Q: The target is YqkB, an uncharacterized Bacillus subtilis protein: MNIHVTDAAKQALQQAFDANPGKKAQLRYDAEGCGCAVSGVPTIWLAEELTGQCEQLETNGIPLYIQSSQKVFFDDQMTIDYNEKAKTLALKSPAEMLSPRMSILVK

The starting design is a 90-residue minibinder: SRKAEIYEYMRMFEMVFERYKRRNRKVTREMFKFFMEFFDELMGGDEDARAFKEFFLKQVDALSEEDFENMTEEQFREFLRRLREFLERR

A model of the two together, with the target as the first chain:
Amino acid sequence: MNIHVTDAAKQALQQAFDANPGKKAQLRYDAEGCGCAVSGVPTIWLAEELTGQCEQLETNGIPLYIQSSQKVFFDDQMTIDYNEKAKTLALKSPAEMLSPRMSILVK
Amino acid sequence: SRKAEIYEYMRMFEMVFERYKRRNRKVTREMFKFFMEFFDELMGGDEDARAFKEFFLKQVDALSEEDFENMTEEQFREFLRRLREFLERR
Repeated sequence: MNIHVTDAAKQALQQAFDANPGKKAQLRYDAEGCGCAVSGVPTIWLAEELTGQCEQLETNGIPLYIQSSQKVFFDDQMTIDYNEKAKTLALKSPAEMLSPRMSILVK
Repeated sequence: SRKAEIYEYMRMFEMVFERYKRRNRKVTREMFKFFMEFFDELMGGDEDARAFKEFFLKQVDALSEEDFENMTEEQFREFLRRLREFLERR
């Protein structure tokens, strides 16, 4: 599983890392964001501890993790881009937009 | 009820399987077990959820890796039908 992070998205992520020293970034399928237990949206969690059995994602220089059970919701190849109009991240795959507005949630 | 949530979980699994087939991604025993780990994180502790997990894993363990790699949409629907029947009998 590989994620390319654009230059604009790297800047946004680095600002979040700088504001939250000691926290680790995790890509998650966040069920709480949709208001039902079995539906969710892609989200970046910043937390001091990783959830469950995590592995590090292959990225171009951004330390990012995923819990192994979460991989079924994502593609083998993805891009984290920055939505300039919305001032948020976006998550894409070659075939589709996975999230046009991906939040960073501090836990 | 917890059964209603488990039925919604099965709909999510249908969407994941269809996506795997659409993307020509390899269907594996590990994929099914990862999806059950996700279920466990959301719904653990309840009697119906625990019984569902046990039955699910028994069905998964009865299949070979070749069975997963060659699984058709029809065979996947049959897998889900057996899970639904299990839940309806409880």

How does it sit on the target?

A: It has no reliably predicted placement. All structures and outcomes here are computed, and none has been checked by experiment.

Q: What does Y20M+F34Y do to the binder?

A: Y20 in helix 1 and F34 in helix 2 have no dependable partners to begin with. The modelled interaction stays just as poor, with the placement still uncertain, so the starting design remains the current lead.

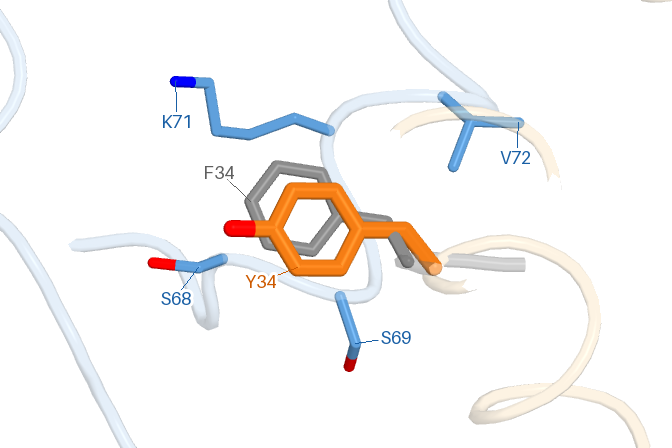
F34Y beside target S68, S69, K71 and V72, with the old side chain gray, the new one orange and target residues blue. Each close-up shows one of several predicted models, with close polar atoms joined by dashes; some don't hold up in repeat predictions, and the text doesn't count them.

Q: And E5F+R23H?

A: Both sit in helix 1, again without assignable contacts. The prediction is essentially unchanged and the binder still finds no definite position, so neither edit is kept.

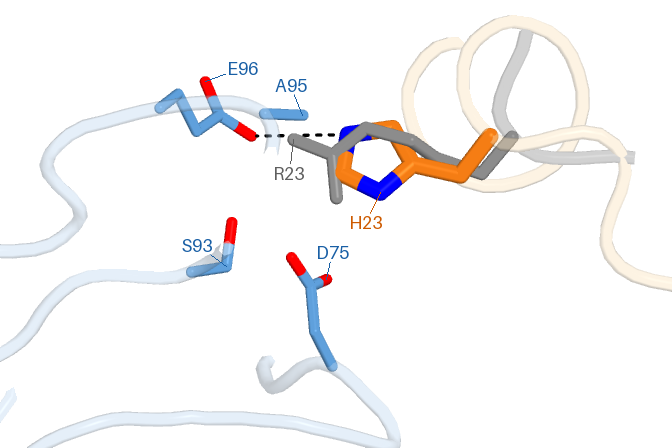
R23H with target D75, S93, A95 and E96.

Q: What about two lysines, L42K+A62K?

A: They replace nonpolar residues in helices 2 and 3 whose partners are undefined. The modelled interaction gets stronger, and this mutant becomes the current lead. The binder now has a definite position, with K42 near target R28 and K62 making no lasting contact. Neighboring positive charges should repel, so these contacts don't explain the gain, and neither edit can be credited alone.

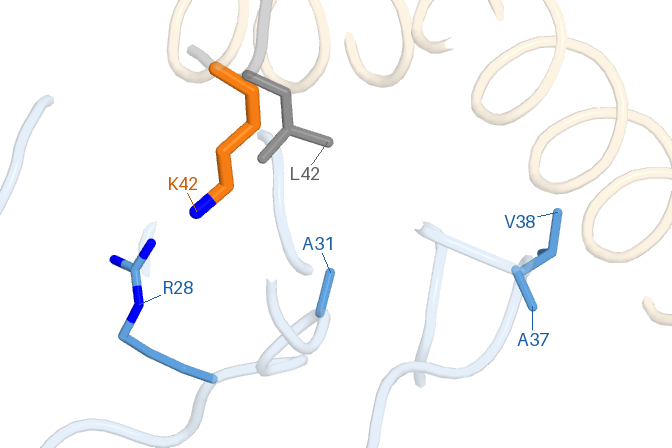
L42K with target R28, A31, A37 and V38.

Q: How does M12Y fare?

A: M12, in helix 1, nestles against target Y29, V38 and F73. Tyrosine is disfavored by the calculation, and the placement becomes unreliable. This hydrophobic patch probably accommodates a flexible methionine more easily than a rigid ring with a polar tip.

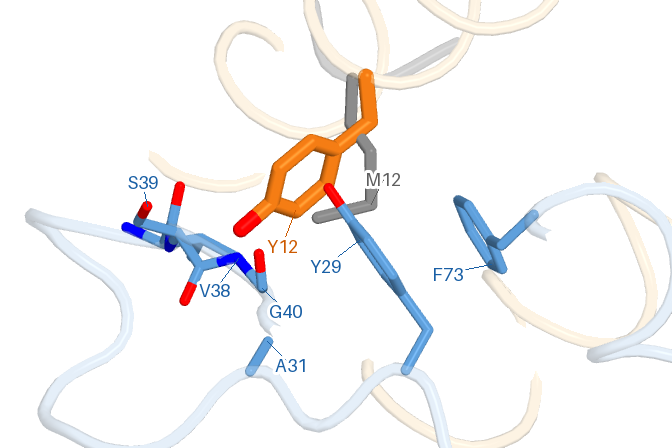
M12Y among target Y29, V38 and F73.

Q: What happens with E47P+K62P?

A: Neither helix 3 residue consistently reaches the target. The pair is predicted to be tolerated, without a gain, and is not kept. The prolines also stay off the interface. Binder A4 and E5 pick up contacts around target G35, while M15 and R23 lose some packing, perhaps an even trade.

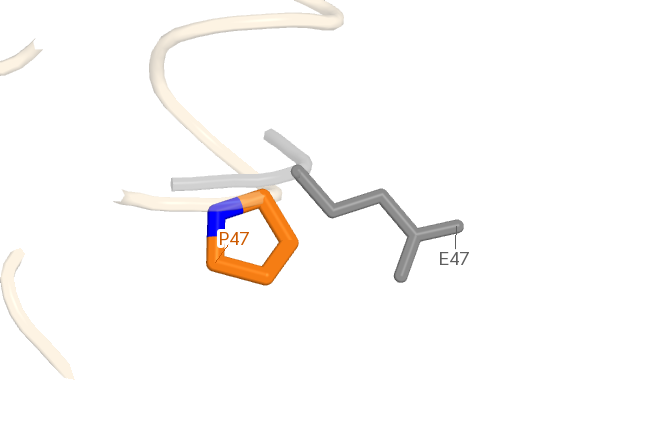
E47P, with no target residue near enough to draw.

Q: And M15Q+R23N+F34R+F38K?

A: M15 rests on target V38, and R23 forms salt bridges with target D75 and E96. F34 lies against target S68 and S69, and F38 against target Q70 and F73. The mutant is predicted to be severely damaging and has no trustworthy placement. Losing hydrophobic packing and charge pairing together is the likely cause, though the edits can't be separated.

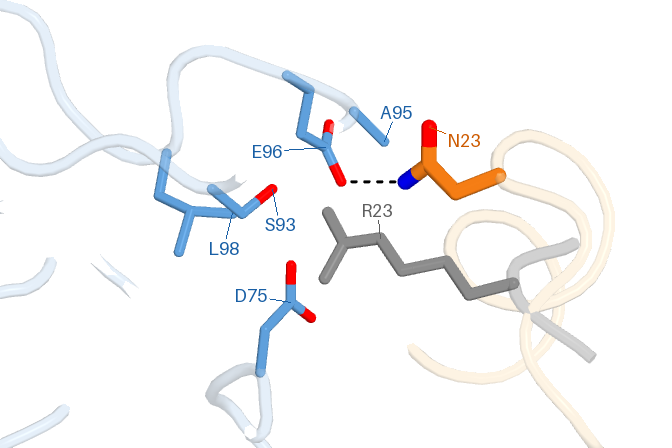
R23N with target D75, A95 and E96.

Q: What about M12Y+F38L?

A: M12 and F38 meet target F73 from different helices. The modelled interaction gets far weaker, and the binder's position is again uncertain. The drop exceeds that for M12Y alone, suggesting that leucine can't replace the broad ring at 38, at least alongside Y12.

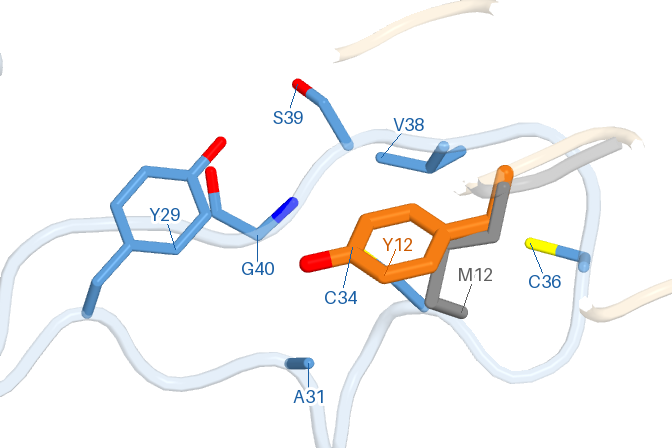
M12Y with target Y29, V38 and S39, the old binder superimposed on the new pose.

Q: What does E41Q do?

A: E41, in helix 2, only grazes target Q67, S69 and Q70. The edit is expected to reduce affinity. Glutamine still brushes target Q67 and S69, while packing shifts around target V38. The contacts offer no clear cause, though the negative charge may help offset binder K42 and target R28.

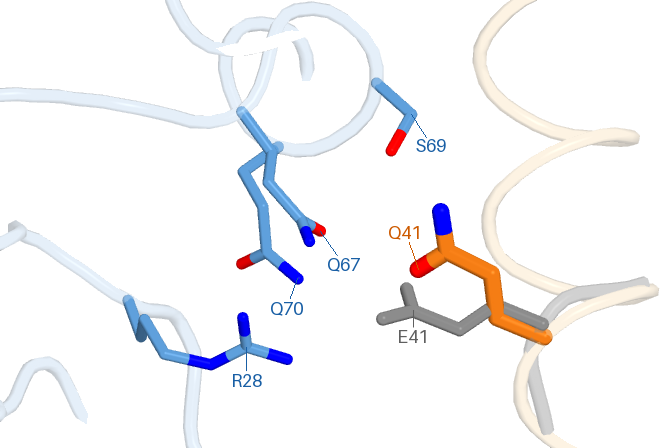
E41Q with target R28, Q67, S69 and Q70.

Q: And R25N?

A: This loop arginine hydrogen-bonds to the backbone of target F74 and pairs with target D76. The calculation slightly disfavors the edit. Asparagine, probably too short and lacking the charge, holds neither partner, and binder R19 loses its salt bridges too. New packing on target V38 and S39 may soften the loss.

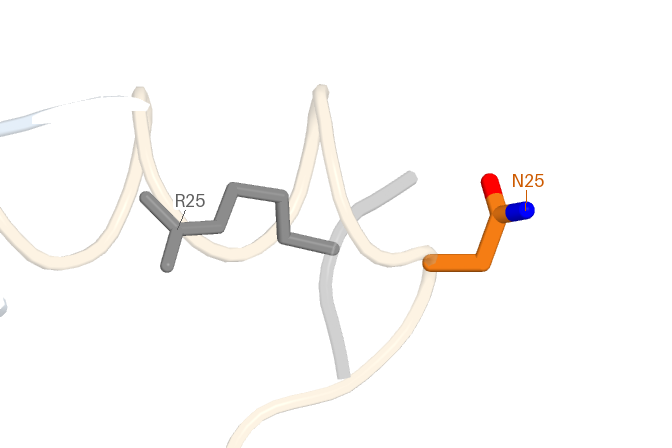
R25N, the old binder superimposed on the new pose, with no target residue near enough to draw.

Q: What comes of E8G?

A: E8, in helix 1, skims target A37 and V38. Glycine is predicted to be advantageous and joins the current lead. G8 itself makes little contact, but binder A4 and E5 now pack against target G35, and Y9 against target V38, while M15 and R23 give up some packing. Removing the side chain plausibly lets the helix settle against this target loop.

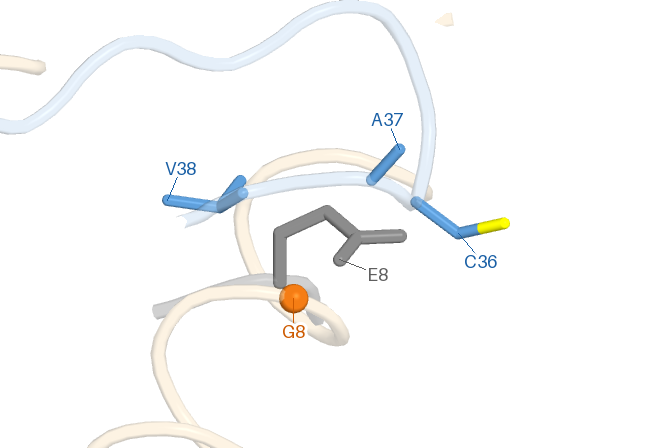
E8G with target C36, A37 and V38.

Q: How about R11M+R19A+Y20F+K42Y?

A: R11 hydrogen-bonds to the backbone of target C36, and R19 bridges to target D75 and E96. Y20 leans on target V72, and K42 is near target R28. This mutant is expected to reduce affinity sharply, and no dependable placement remains. Losing the R19 salt bridges is a reasonable suspect, but it isn't isolated here.

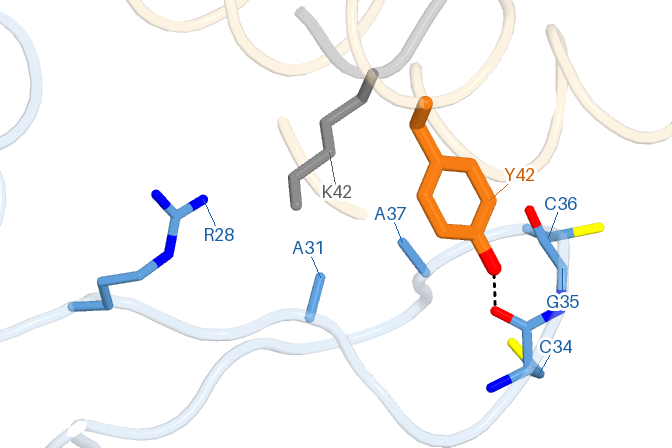
K42Y with target R28, A31 and C36.

Q: And R11E+R23I?

A: R11 holds target C36, while R23 pairs with target D75 and E96 and also contacts target S93 and A95. The modelled interaction holds about level, and the current lead stands. Both new side chains make only glancing contact, while binder K42 gains a hydrogen bond to the backbone of target A31. Both arginines appear dispensable, R23 perhaps because R19 serves the same acidic residues.

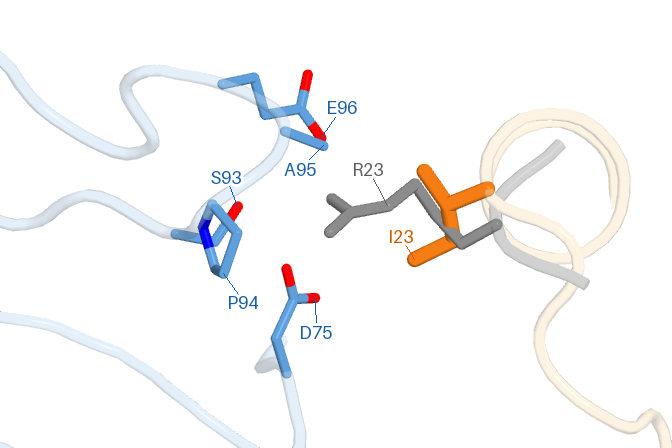
R23I with target D75, S93, A95 and E96.

Q: What does S1L do?

A: S1, at the binder's tip, has no regular partner. The modelled interaction gets weaker. Leucine finds no partner either, and the small shifts elsewhere, including K42 moving away from target R28, don't account for the loss.

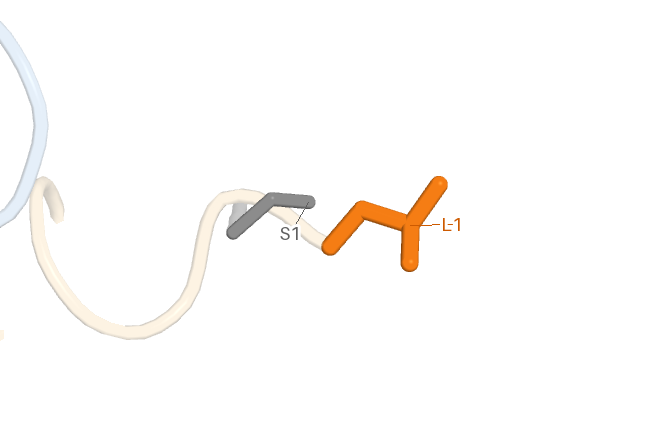
S1L, with no target residue near enough to draw.

Q: What about F34M+E37Q+D40S+A49G?

A: F34 covers target S68, S69 and V72, and E37 touches target S69. D40 and A49 are off the interface. The combination is disfavored by the calculation. Q37 keeps its contact, but M34 sits loosely, and helix 1 loses some packing on target G35 and V38. Glycine might also destabilize helix 3, though no single edit can be blamed.

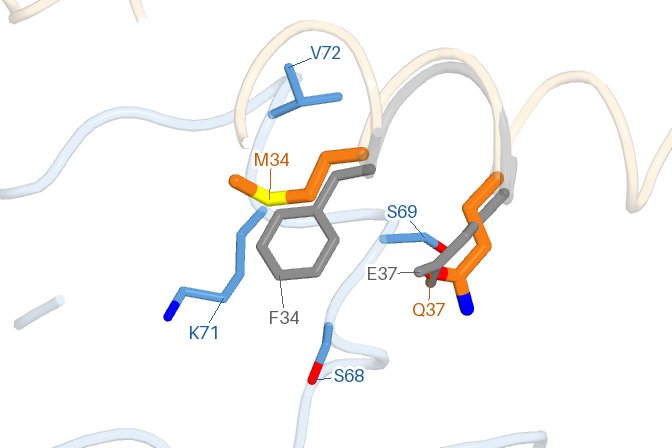
F34M+E37Q with target S68, S69, K71 and V72.

Q: And A4G+R11K+M15R+F34M?

A: A4 meets target G35 and C36, R11 bonds to target C36, M15 now lacks a steady partner, and F34 covers target S68, S69 and V72. The set is predicted to be tolerated but no better, and is not kept. K11 preserves the backbone bond, R15 adds one to target V38, and M34 rests on target S69, K71 and V72. Lost packing at binder positions 4, 16, 20 and 38 may cancel the gains.

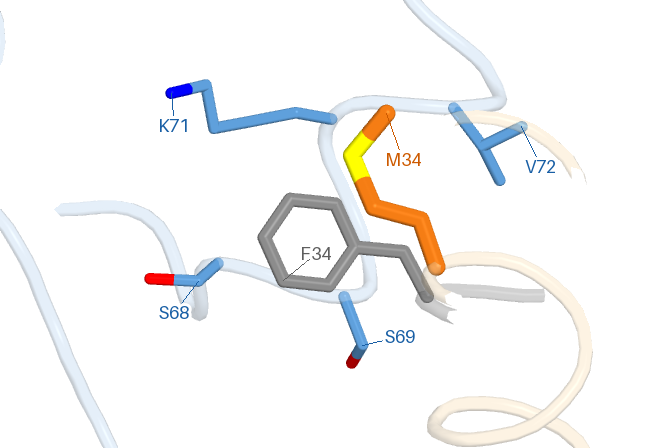
F34M with target S68, S69, K71 and V72.

Q: How does M10L+R23I+F34M+E37Q fare?

A: M10 has no steady partner, R23 pairs with target D75 and E96, and F34 and E37 lie on the target helix around S69. The mutant is expected to enhance affinity slightly and becomes the current lead. L10 stays off the interface, I23 rests on target A95, M34 on target K71 and V72, and Q37 on target S69. Binder Y20 trades packing for a hydrogen bond to the backbone of target V72, and E41 bonds to target Q67 and S69. These bonds may supply the gain. F34M+E37Q also appears in a disfavored mutant, so the accompanying edits seem to matter.

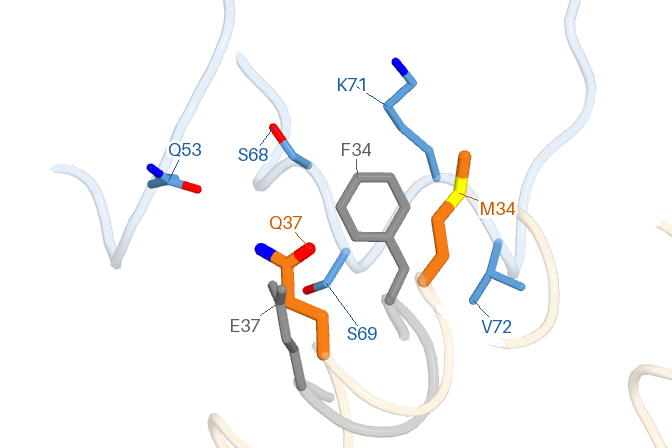
F34M+E37Q with target Q53, S69, K71 and V72.

Q: What about M12P+R19I?

A: M12 presses against target Y29 and F73, and R19 pairs with target D75 and E96. The calculation strongly disfavors the mutant and can't place it reliably. Proline probably distorts helix 1, and isoleucine can't form salt bridges, so either could be responsible.

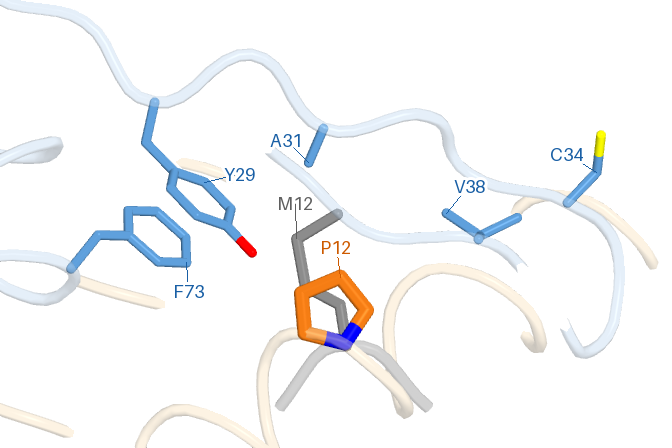
M12P with target Y29, V38 and F73.

Q: And R19S+M34Y+F35V+K42W?

A: R19 holds that same acidic pair, M34 touches target K71 and V72, F35 meets target F73, and K42 neighbors target R28. The modelled interaction gets much weaker, leaving no settled placement. Every mutant that replaces R19 fares badly, which suggests its charge matters, but each carries other edits too.

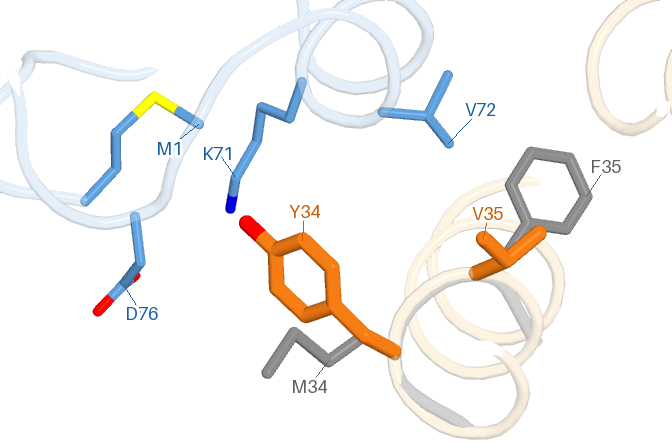
M34Y+F35V with target K71, V72 and D76, the old binder superimposed on the new pose.

Q: What does F38Q do?

A: The F38 ring, in helix 2, lies against target Q70 and F73. The edit is predicted to be highly damaging. Glutamine still touches both and hydrogen-bonds to target S69 and Q70, but binder F35 loses target F73, and E41 loses its bond to target S69. New polar bonds apparently can't repay the loss of aromatic packing.

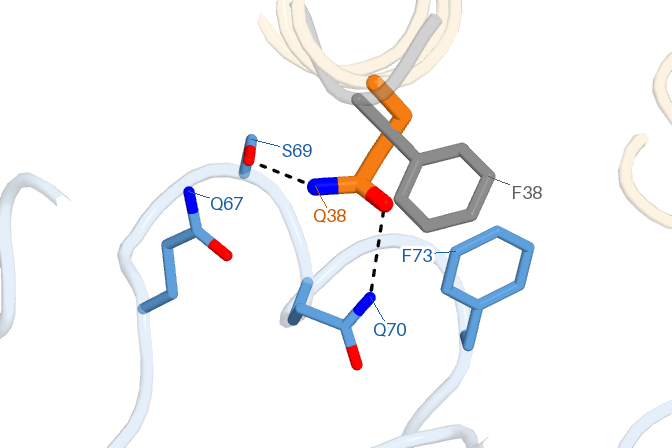
F38Q with target Q67, S69, Q70 and F73.

Q: Which design comes out best overall?

A: The one carrying E8G+M10L+R23I+F34M+E37Q+L42K+A62K. Its modelled interaction is far stronger than the starting design's, and its interface is predicted with moderate confidence. Its sequence is: SRKAEIYGYLRMFEMVFERYKRINRKVTREMFKMFMQFFDEKMGGDEDARAFKEFFLKQVDKLSEEDFENMTEEQFREFLRRLREFLERR

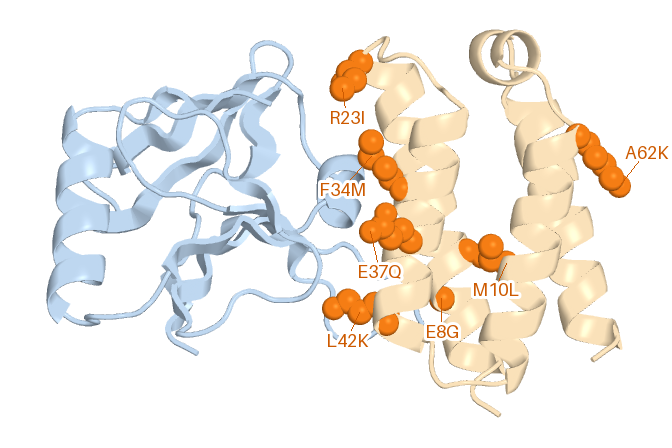
The whole final complex, target pale blue and binder pale orange, with side chains that differ from the start as orange spheres.

Q: So what does this target want from a binder?

A: The predictions favor hydrophobic side chains around target F73, supplied by binder M12, V16, F35 and F38. Single edits most directly support flexible methionine at 12 and an aromatic ring at 38, along with glycine at 8 beside the target loop around V38.

They also favor positive charge facing target D75 and E96, from binder R19, R22 and R25, while position 23 can be nonpolar. Along the target helix, binder M34 and Q37 provide packing, and Y20 and E41 provide hydrogen bonds, with glutamate preferred to glutamine at 41. K42 and K62 are favored as a pair, for unclear reasons.

The calculations argue against tyrosine at 12, a polar replacement at 38 and shortening R25 to asparagine. Proline at 12 and removing R19 also look best avoided, though that evidence comes only from combined edits.